The binder covers a mostly helical surface on an archaeal CggR N-terminal DNA binding domain-containing protein, where hydrophobic patches lie among arginine and lysine side chains. The starting design is a minibinder of 89 residues, with an acidic N-terminal loop followed by three helices. All structures here are computed, and every effect on binding is a prediction drawn from them rather than a measurement.

Target sequence: MVFERIENELELLERHIIVLQKVIKNAPVGIRKIADETKISKHKIRYSLRVLEHKGMITPTAHGANPTEKAREFQEQLEDKINRIKEKIEELENKIYK

Starting binder sequence: GDEDEDDDWSRDDEALKALVESEIAFAESVIRRVRRVAASDDEDDDDDVDEDEREELLEAMLKTATYVVLFSDNETLDLYLDVLFRLLV

A model of the two together, with the target as the first chain:
């Protein structure tokens, strides 16, 4: 169903954001520390880190993952992105009620 | 060694790398489809073909939503949301 797929995507989105935030705040940081603090399984964290790395948000080092300038830019834009989504939902809600 | 604690993610894992690359390529192809749909306003769409294409596009967009939110600029996100909500309603 569409709602179940949406819930799955929200969970994935949340996971990527949580992992990225842990890297920004605790860099350099490894998979074990992220798993301990978040209770996310190590294989899911490895997946998130690989996606973030491929998109240039983090870099691996001998001491763990470090954030890049793109990661900081994303964090600054996150609130604005959330507000944009809320505005679109509000537009949809207004059409439904009218 | 100095990177031999419990942190393996810096190791080469060809299967995981290939999976991530494939998912990103898919997401980028979906974004290109969304741009074409948003640019096309002359569809006198009829019937069966629209339904199948819309259902396939909706599924593809739902699978790609996390990528668009995280990694696309605001113009792309706005366009994506406009198309997505049009398909949902």

The binder's loop reaches the area around target Ile31 and Pro60, and helix 1 runs along target Arg46 to Lys55. Helix 2 crosses target Arg5, Glu9 and Leu13, while helix 3 follows target Asp80 to Leu92. All substitutions are in the binder, and each mutant is compared with the parent sequence, meaning the best design up to that point.

The mutant p.Thr66Gly/p.Tyr67Phe is predicted to bind worse. In helix 2, Thr66 hydrogen bonds to target Glu9 and rests against target Leu12 and Leu13, whereas glycine keeps only a backbone hydrogen bond. Neither residue at position 67 holds a steady contact, so the missing threonine side chain, perhaps together with glycine's poor helix propensity, is the likelier cause.

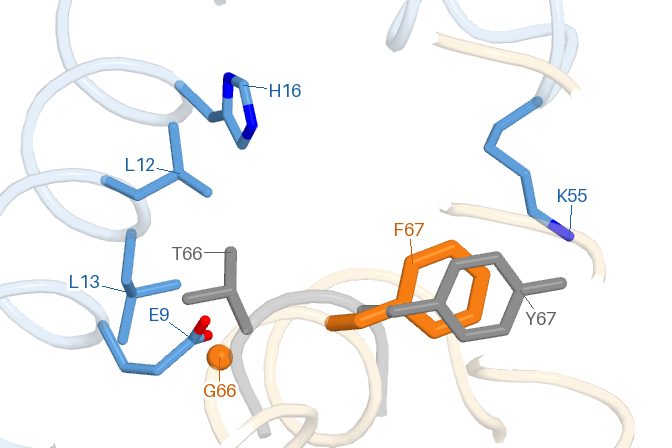
The p.Thr66Gly/p.Tyr67Phe substitutions near target Glu9, Leu12, Leu13, His16 and Lys55, with old side chains gray, new ones orange and target residues blue. Each close-up shows one of several predicted models, with close polar atoms joined by dashes; the text goes by what most predictions agree on, which may be fewer bonds.

For p.Glu23Tyr/p.Phe71Asn, predicted affinity is far lower. In the parent sequence, Glu23 of helix 1 hydrogen bonds to target Tyr47, and Phe71 of helix 2 fills a largely hydrophobic pocket formed by target Val51, Leu52, Lys55 and Met57. A small polar asparagine seems ill suited to that pocket, but the mutant has no reliable modeled placement, and either substitution could be responsible.

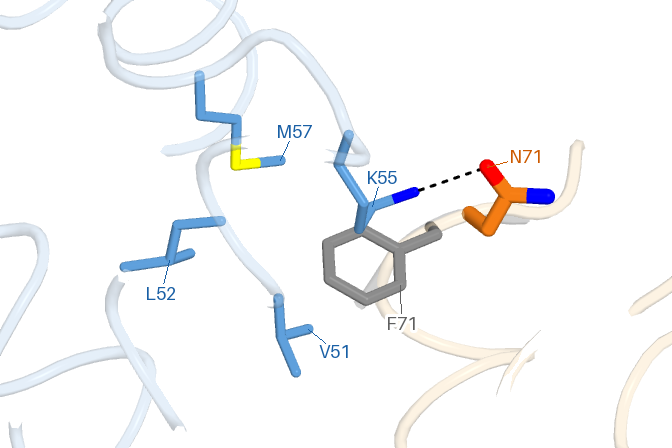
The p.Phe71Asn substitution beside target Val51, Leu52, Lys55 and Met57.

With p.Glu28Lys/p.Phe71Met/p.Asn74Gly, the design ranks worse. Met71 still reaches target Val51 and Lys55 but loses Leu52 and Met57. In helix 3, Gly74 trades asparagine's hydrogen bond to target Asp80 for a backbone bond to target Arg84. Position 28 in helix 1 has little contact before or after, which points toward the other two sites.

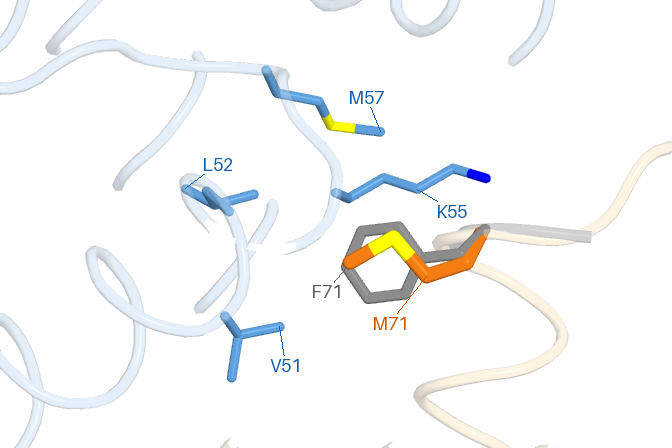
The p.Phe71Met substitution with target Val51, Leu52, Lys55 and Met57.

Predicted affinity is about the same for p.Asp8Tyr/p.Trp9Phe. Trp9, in the loop, spreads across a patch including target Ile31, Leu49, Ile58 and Pro60, of which phenylalanine keeps only Pro60. Tyr8 grazes target Ile31 and Arg50, where aspartate had no stable partner. A new salt bridge from binder Asp13 to target Arg50 may compensate, or the tryptophan may matter less than its footprint suggests.

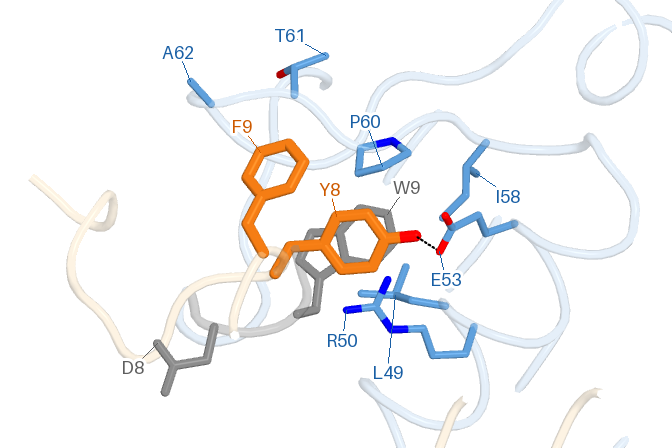
The p.Asp8Tyr/p.Trp9Phe substitutions near target Leu49, Arg50, Glu53, Ile58 and Pro60, with the old binder overlaid on the new pose.

The mutant p.Asp7Gln/p.Trp9Thr ranks level with the parent sequence. Gln7 loses aspartate's contact with target Gly30, and Thr9 leaves the tryptophan's patch, merely brushing target Arg46. Although binder Glu59 gains a salt bridge to target Arg5, tolerance of so small a residue suggests that Trp9 is not an essential anchor.

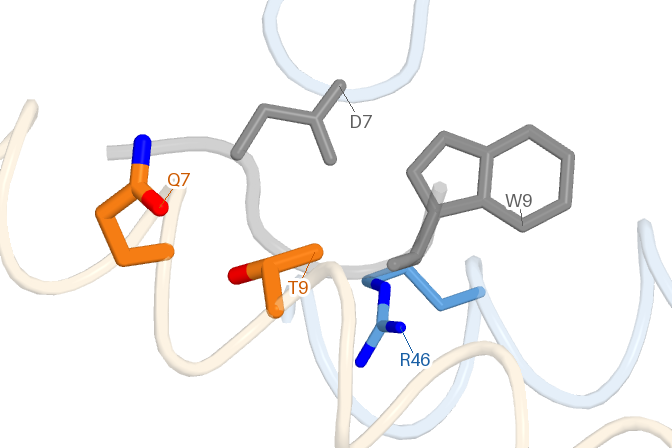
The p.Asp7Gln/p.Trp9Thr substitutions and target Arg46, with the old binder overlaid on the new pose.

Combining p.Glu3Arg/p.Asp8Gly/p.Glu28Lys gives no clear predicted gain or loss. Position 3 in the loop stays free of the target, Gly8 picks up a faint contact with target Arg46, and Lys28 gives up a faint one with target Lys55. These peripheral sites appear to tolerate even charge reversal, which also makes Lys28 an unlikely cause of the earlier predicted loss.

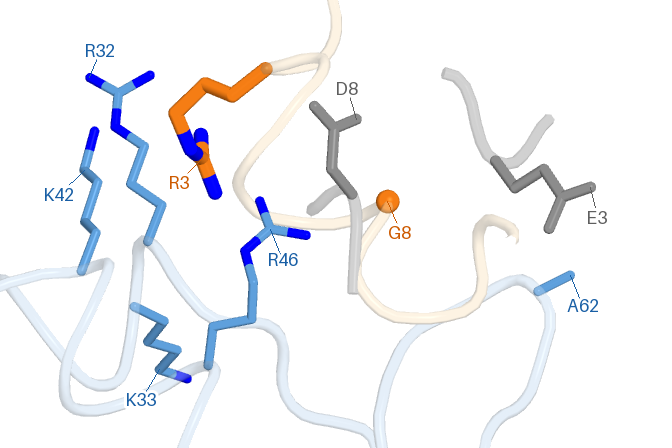
The p.Glu3Arg/p.Asp8Gly substitutions near target Arg32, Lys33, Lys42, Arg46 and Ala62.

A large predicted loss follows p.Leu16Trp/p.Tyr67Arg. Leu16 of helix 1 nestles among target Arg46, Tyr47 and Arg50, while tryptophan retains only Arg50 and may be too bulky for the space. Arg67 makes marginal contact with target Tyr47 and brings positive charge toward an already basic helix, so it may contribute too.

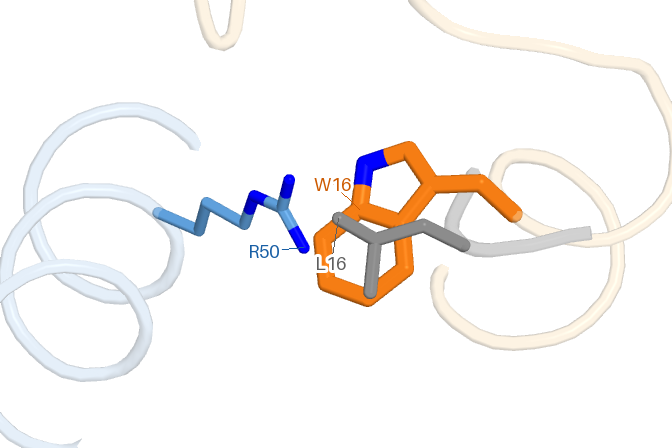
The p.Leu16Trp substitution beside target Arg50, with the old binder overlaid on the new pose.

The pair p.Lys63Glu/p.Phe71Ile is predicted to bind more weakly. Glu63 in helix 2 removes a like-charge pairing with target Arg5 but sits only loosely near that residue and target Glu9. Ile71 keeps target Lys55 and loses the pocket's hydrophobic residues. New salt bridges from binder Asp13 and Glu59 do not appear to make up for the poorer packing.

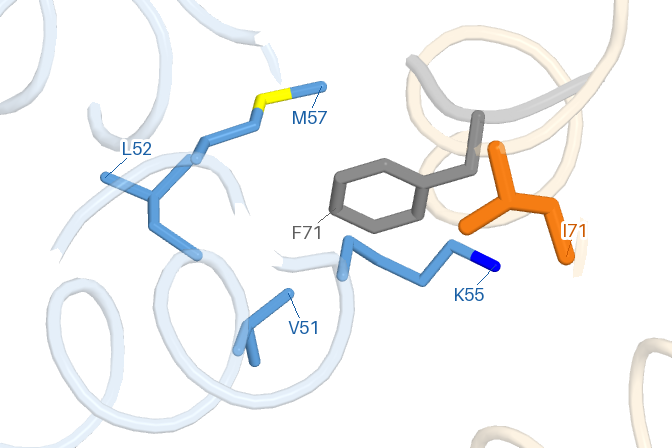
The p.Phe71Ile substitution with target Val51, Leu52, Lys55 and Met57.

The mutant p.Glu21Ile/p.Leu62Asp/p.Asp78Trp ranks far worse. It alters all three helices, replacing Glu21 against target His54, Leu62 against target Val2 and Arg5, and Asp78 in its salt bridge with target Arg84. Putting a charge at a nonpolar contact and removing an ion pair could both hurt, but the modeled complex is too uncertain to separate the effects.

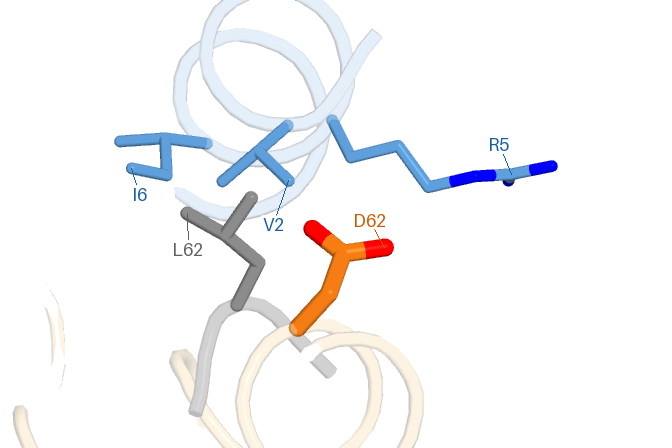
The p.Leu62Asp substitution near target Val2, Arg5 and Ile6.

For p.Asp7Val/p.Glu28Ser, predicted binding is essentially unchanged. Position 7 shifts from target Gly30 to target Ala62, His63 and Gly64, and Ser28 drops the glancing contact with target Lys55. The loop seems able to settle in several comparable ways.

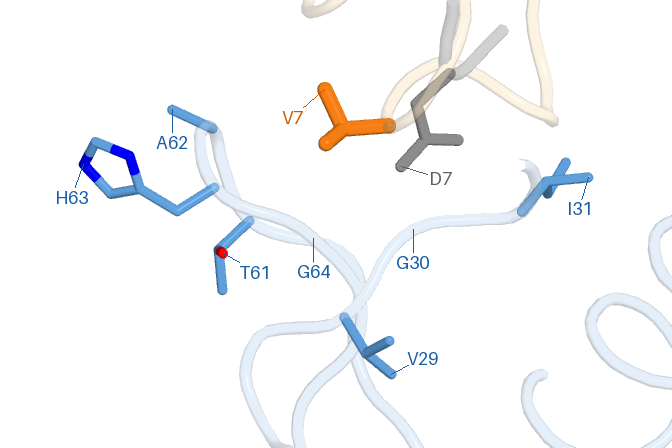
The p.Asp7Val substitution among target Val29 to Ile31 and Thr61 to Gly64.

The mutant p.Val69Ile/p.Leu70Met is predicted to bind more tightly. Both helix 2 positions keep their partners: Ile69 lies against target Leu13 and Ile85 with a backbone hydrogen bond to target Lys81, and Met70 meets target Leu13, His16, Ile17 and Phe74. Nearby, binder Leu62 gains contact with target Ile6, and binder Ala65 with target Glu9. A slightly larger side chain and a more flexible one may seat the helix more snugly, though their shares cannot be separated. Both substitutions enter the parent sequence.

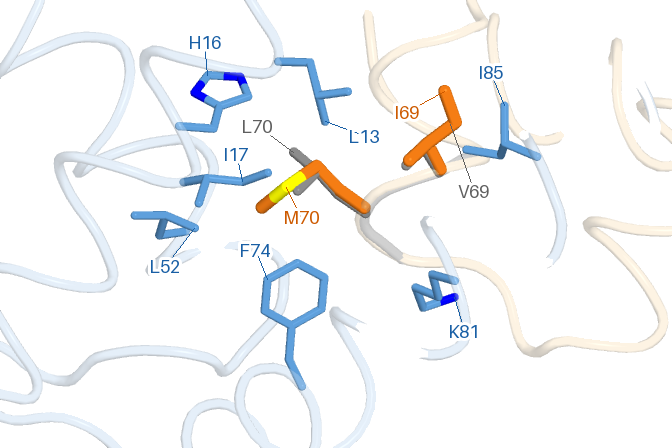
The p.Val69Ile/p.Leu70Met substitutions with target Leu13, His16, Ile17, Leu52, Phe74, Lys81 and Ile85.

Against this new parent sequence, p.Asp82Glu/p.Leu88Tyr has lower predicted affinity. In helix 3, Glu82 keeps aspartate's charge but loses its salt bridge to target Lys88, suggesting that side-chain length matters. Position 88 of the binder only skims target Val2 in either form, while binder Phe85 loses contact with target Lys88 and Ile89.

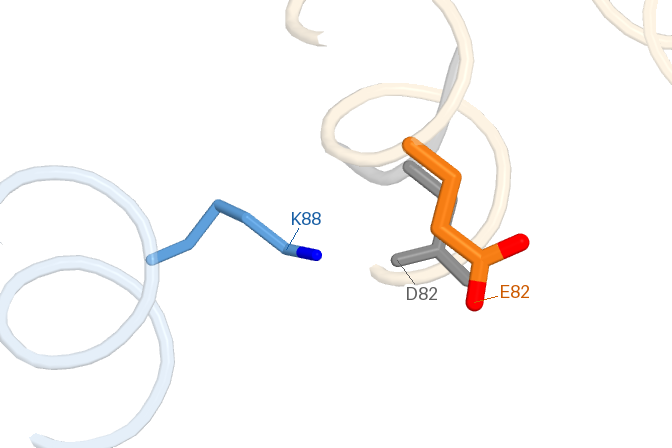
The p.Asp82Glu substitution beside target Lys88.

With p.Asp7Asn/p.Phe85Tyr, the design is predicted to bind worse. Asn7 loses the hydrogen bonds that aspartate now makes to the backbone of target Ile31 and Arg32. In helix 3, Tyr85 keeps target Leu92 but exchanges target Lys88 and Ile89 for Lys95. Since position 7 accepted glutamine and valine in the earlier background, the displaced aromatic ring is the more plausible cause.

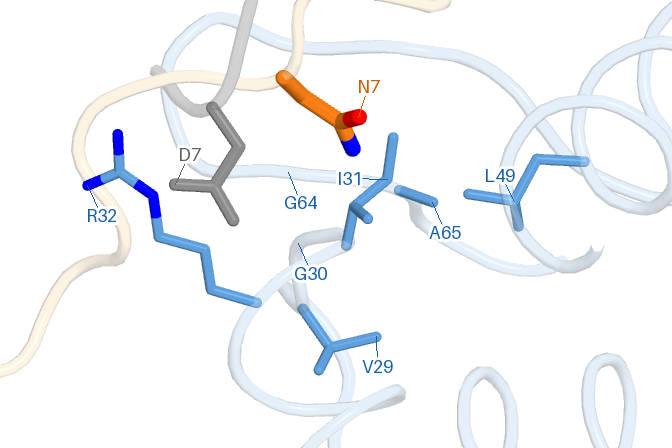
The p.Asp7Asn substitution near target Val29 to Arg32, Leu49, Gly64 and Ala65.

The mutant p.Glu5Gln/p.Phe71Trp ranks worse. Gln5 in the loop gives up only a fleeting contact with target Ala62. Trp71 keeps all of phenylalanine's partners and adds target Phe74, while the salt bridge that binder Glu28 makes to target Lys55 in this parent sequence disappears. The contacts do not fully explain the result, although the larger ring may crowd the pocket.

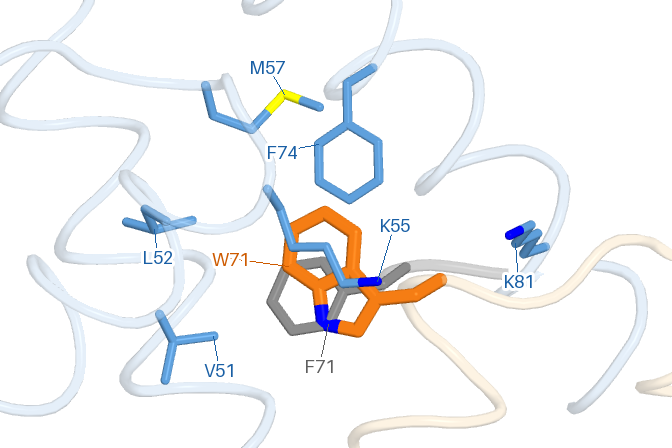
The p.Phe71Trp substitution among target Val51, Leu52, Lys55, Met57, Phe74 and Lys81.

Predicted affinity is much lower for p.Asp13Glu/p.Glu23Phe/p.Asn74Ser. Glu13 in the loop turns a loose contact with target Arg50 into a salt bridge, but Phe23 cannot hydrogen bond to target Tyr47, and Ser74 loses the bond to target Asp80. Positions 23 and 74 each figured in an earlier predicted loss, so their polar contacts probably matter, though neither is tested alone.

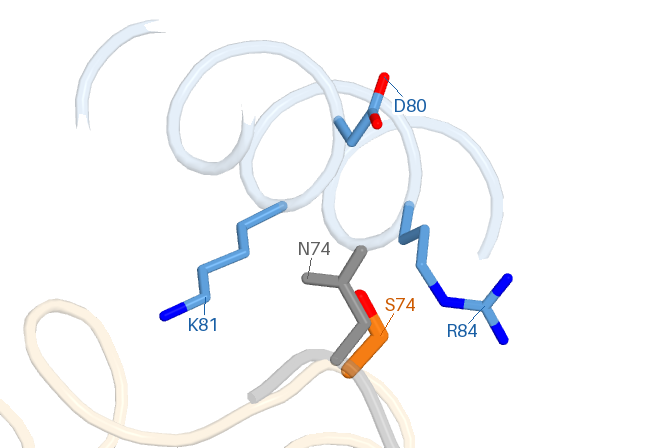
The p.Asn74Ser substitution near target Asp80, Lys81 and Arg84.

The pair p.Leu16Ile/p.Ile69Ala is predicted to bind far more weakly. Ile16 keeps target Arg46 and Arg50 but loses Tyr47, and Ala69 keeps target Leu13 but no longer reaches Ile85. The altered branching in helix 1 and the reduced bulk in helix 2 probably leave gaps in the packing.

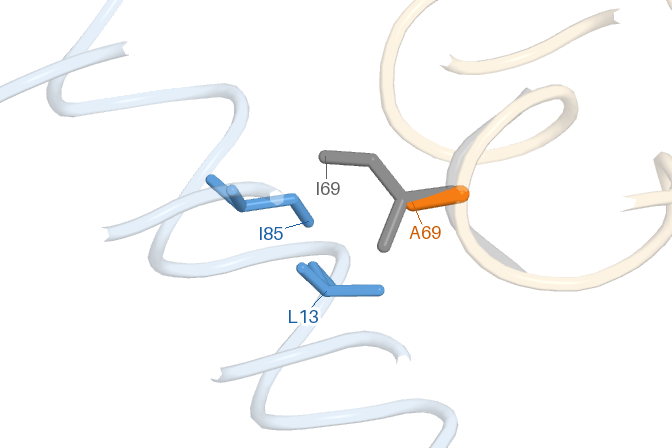
The p.Ile69Ala substitution with target Leu13 and Ile85.

A predicted loss accompanies p.Trp9Tyr/p.Leu16Gln/p.Leu77Thr. Each new side chain adds a hydrogen bond: Tyr9 to target Glu53, Gln16 to target Arg50, and Thr77, in helix 3, to target Lys81, which leucine already touched. Tyr9 covers much the same patch as tryptophan, but Gln16 loses target Tyr47, as do the other replacements for Leu16. That packing may be worth more than the added polar contacts.

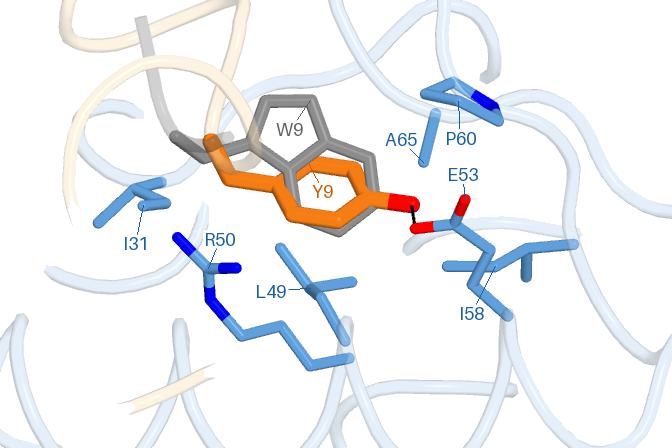
The p.Trp9Tyr substitution among target Ile31, Leu49, Arg50, Glu53, Ile58, Pro60 and Ala65.

The mutant p.Glu5Phe/p.Lys63Arg ranks about the same as the parent sequence. Phe5 settles against target Gly30 and Gly64, where glutamate only grazed target Ala62, while binder Trp9 loses target Ile31. Arg63 leaves target Arg5 for a light contact with target Glu9. These rearrangements may cancel out, or simply count for little.

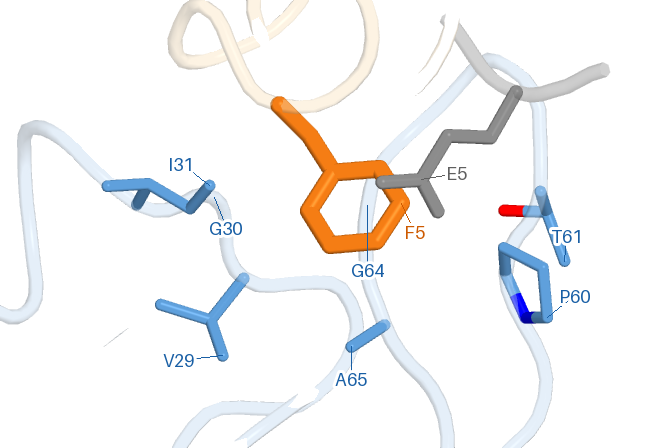
The p.Glu5Phe substitution near target Val29 to Ile31, Pro60, Thr61, Gly64 and Ala65, with the old binder overlaid on the new pose.

For p.Lys17Glu/p.Leu62Ala/p.Ala65Leu, predicted affinity is higher. In helix 1, Glu17 replaces a like-charge pairing with a salt bridge to target Arg50. In helix 2, Ala62 keeps target Arg5 but releases Val2 and Ile6, and Leu65 lightly contacts target Ile6 and Glu9, where alanine lay against Glu9. Binder Asn74 also gains a hydrogen bond to target Lys81. The charge reversal is the simplest explanation, though it is not isolated, and all three substitutions are carried forward.

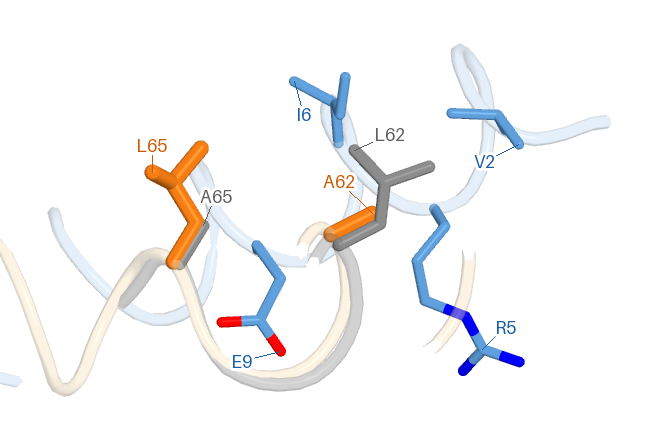
The p.Leu62Ala/p.Ala65Leu substitutions near target Val2, Arg5, Ile6 and Glu9.

The best design overall is therefore p.Lys17Glu/p.Leu62Ala/p.Ala65Leu/p.Val69Ile/p.Leu70Met. It is predicted to bind far better than the starting design, with a confidently modeled interface.

Final binder sequence: GDEDEDDDWSRDDEALEALVESEIAFAESVIRRVRRVAASDDEDDDDDVDEDEREELLEAMAKTLTYVIMFSDNETLDLYLDVLFRLLV

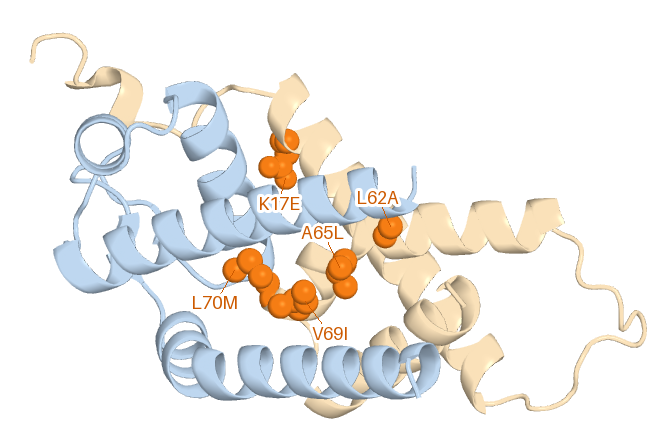
The final complex, with the target pale blue, the binder pale orange and side chains that differ from the start shown as orange spheres.

The predictions favor a binder whose helices fit this target's hydrophobic patches closely, although every inference rests on combined substitutions. They favor leucine at binder position 16 against target Tyr47, isoleucine and methionine at 69 and 70 around target Leu13, and phenylalanine at 71 in the pocket of target Val51, Leu52 and Met57. Phenylalanine also suits binder position 85, beside target Ile89.

Around this core, the predictions favor acidic side chains facing basic ones: binder Glu17 with target Arg50, Asp78 with target Arg84, and Asp82 with target Lys88. They also favor keeping the hydrogen bonds from binder Glu23 to target Tyr47, Thr66 to target Glu9, and Asn74 to target Asp80. The N-terminal loop and binder position 28 tolerate varied chemistry but yield no predicted gain. The changes to avoid are those that reshape binder Leu16 or Phe71, shrink Thr66 or Ile69, put aromatic rings at 23, or give up close helical packing for extra polar contacts.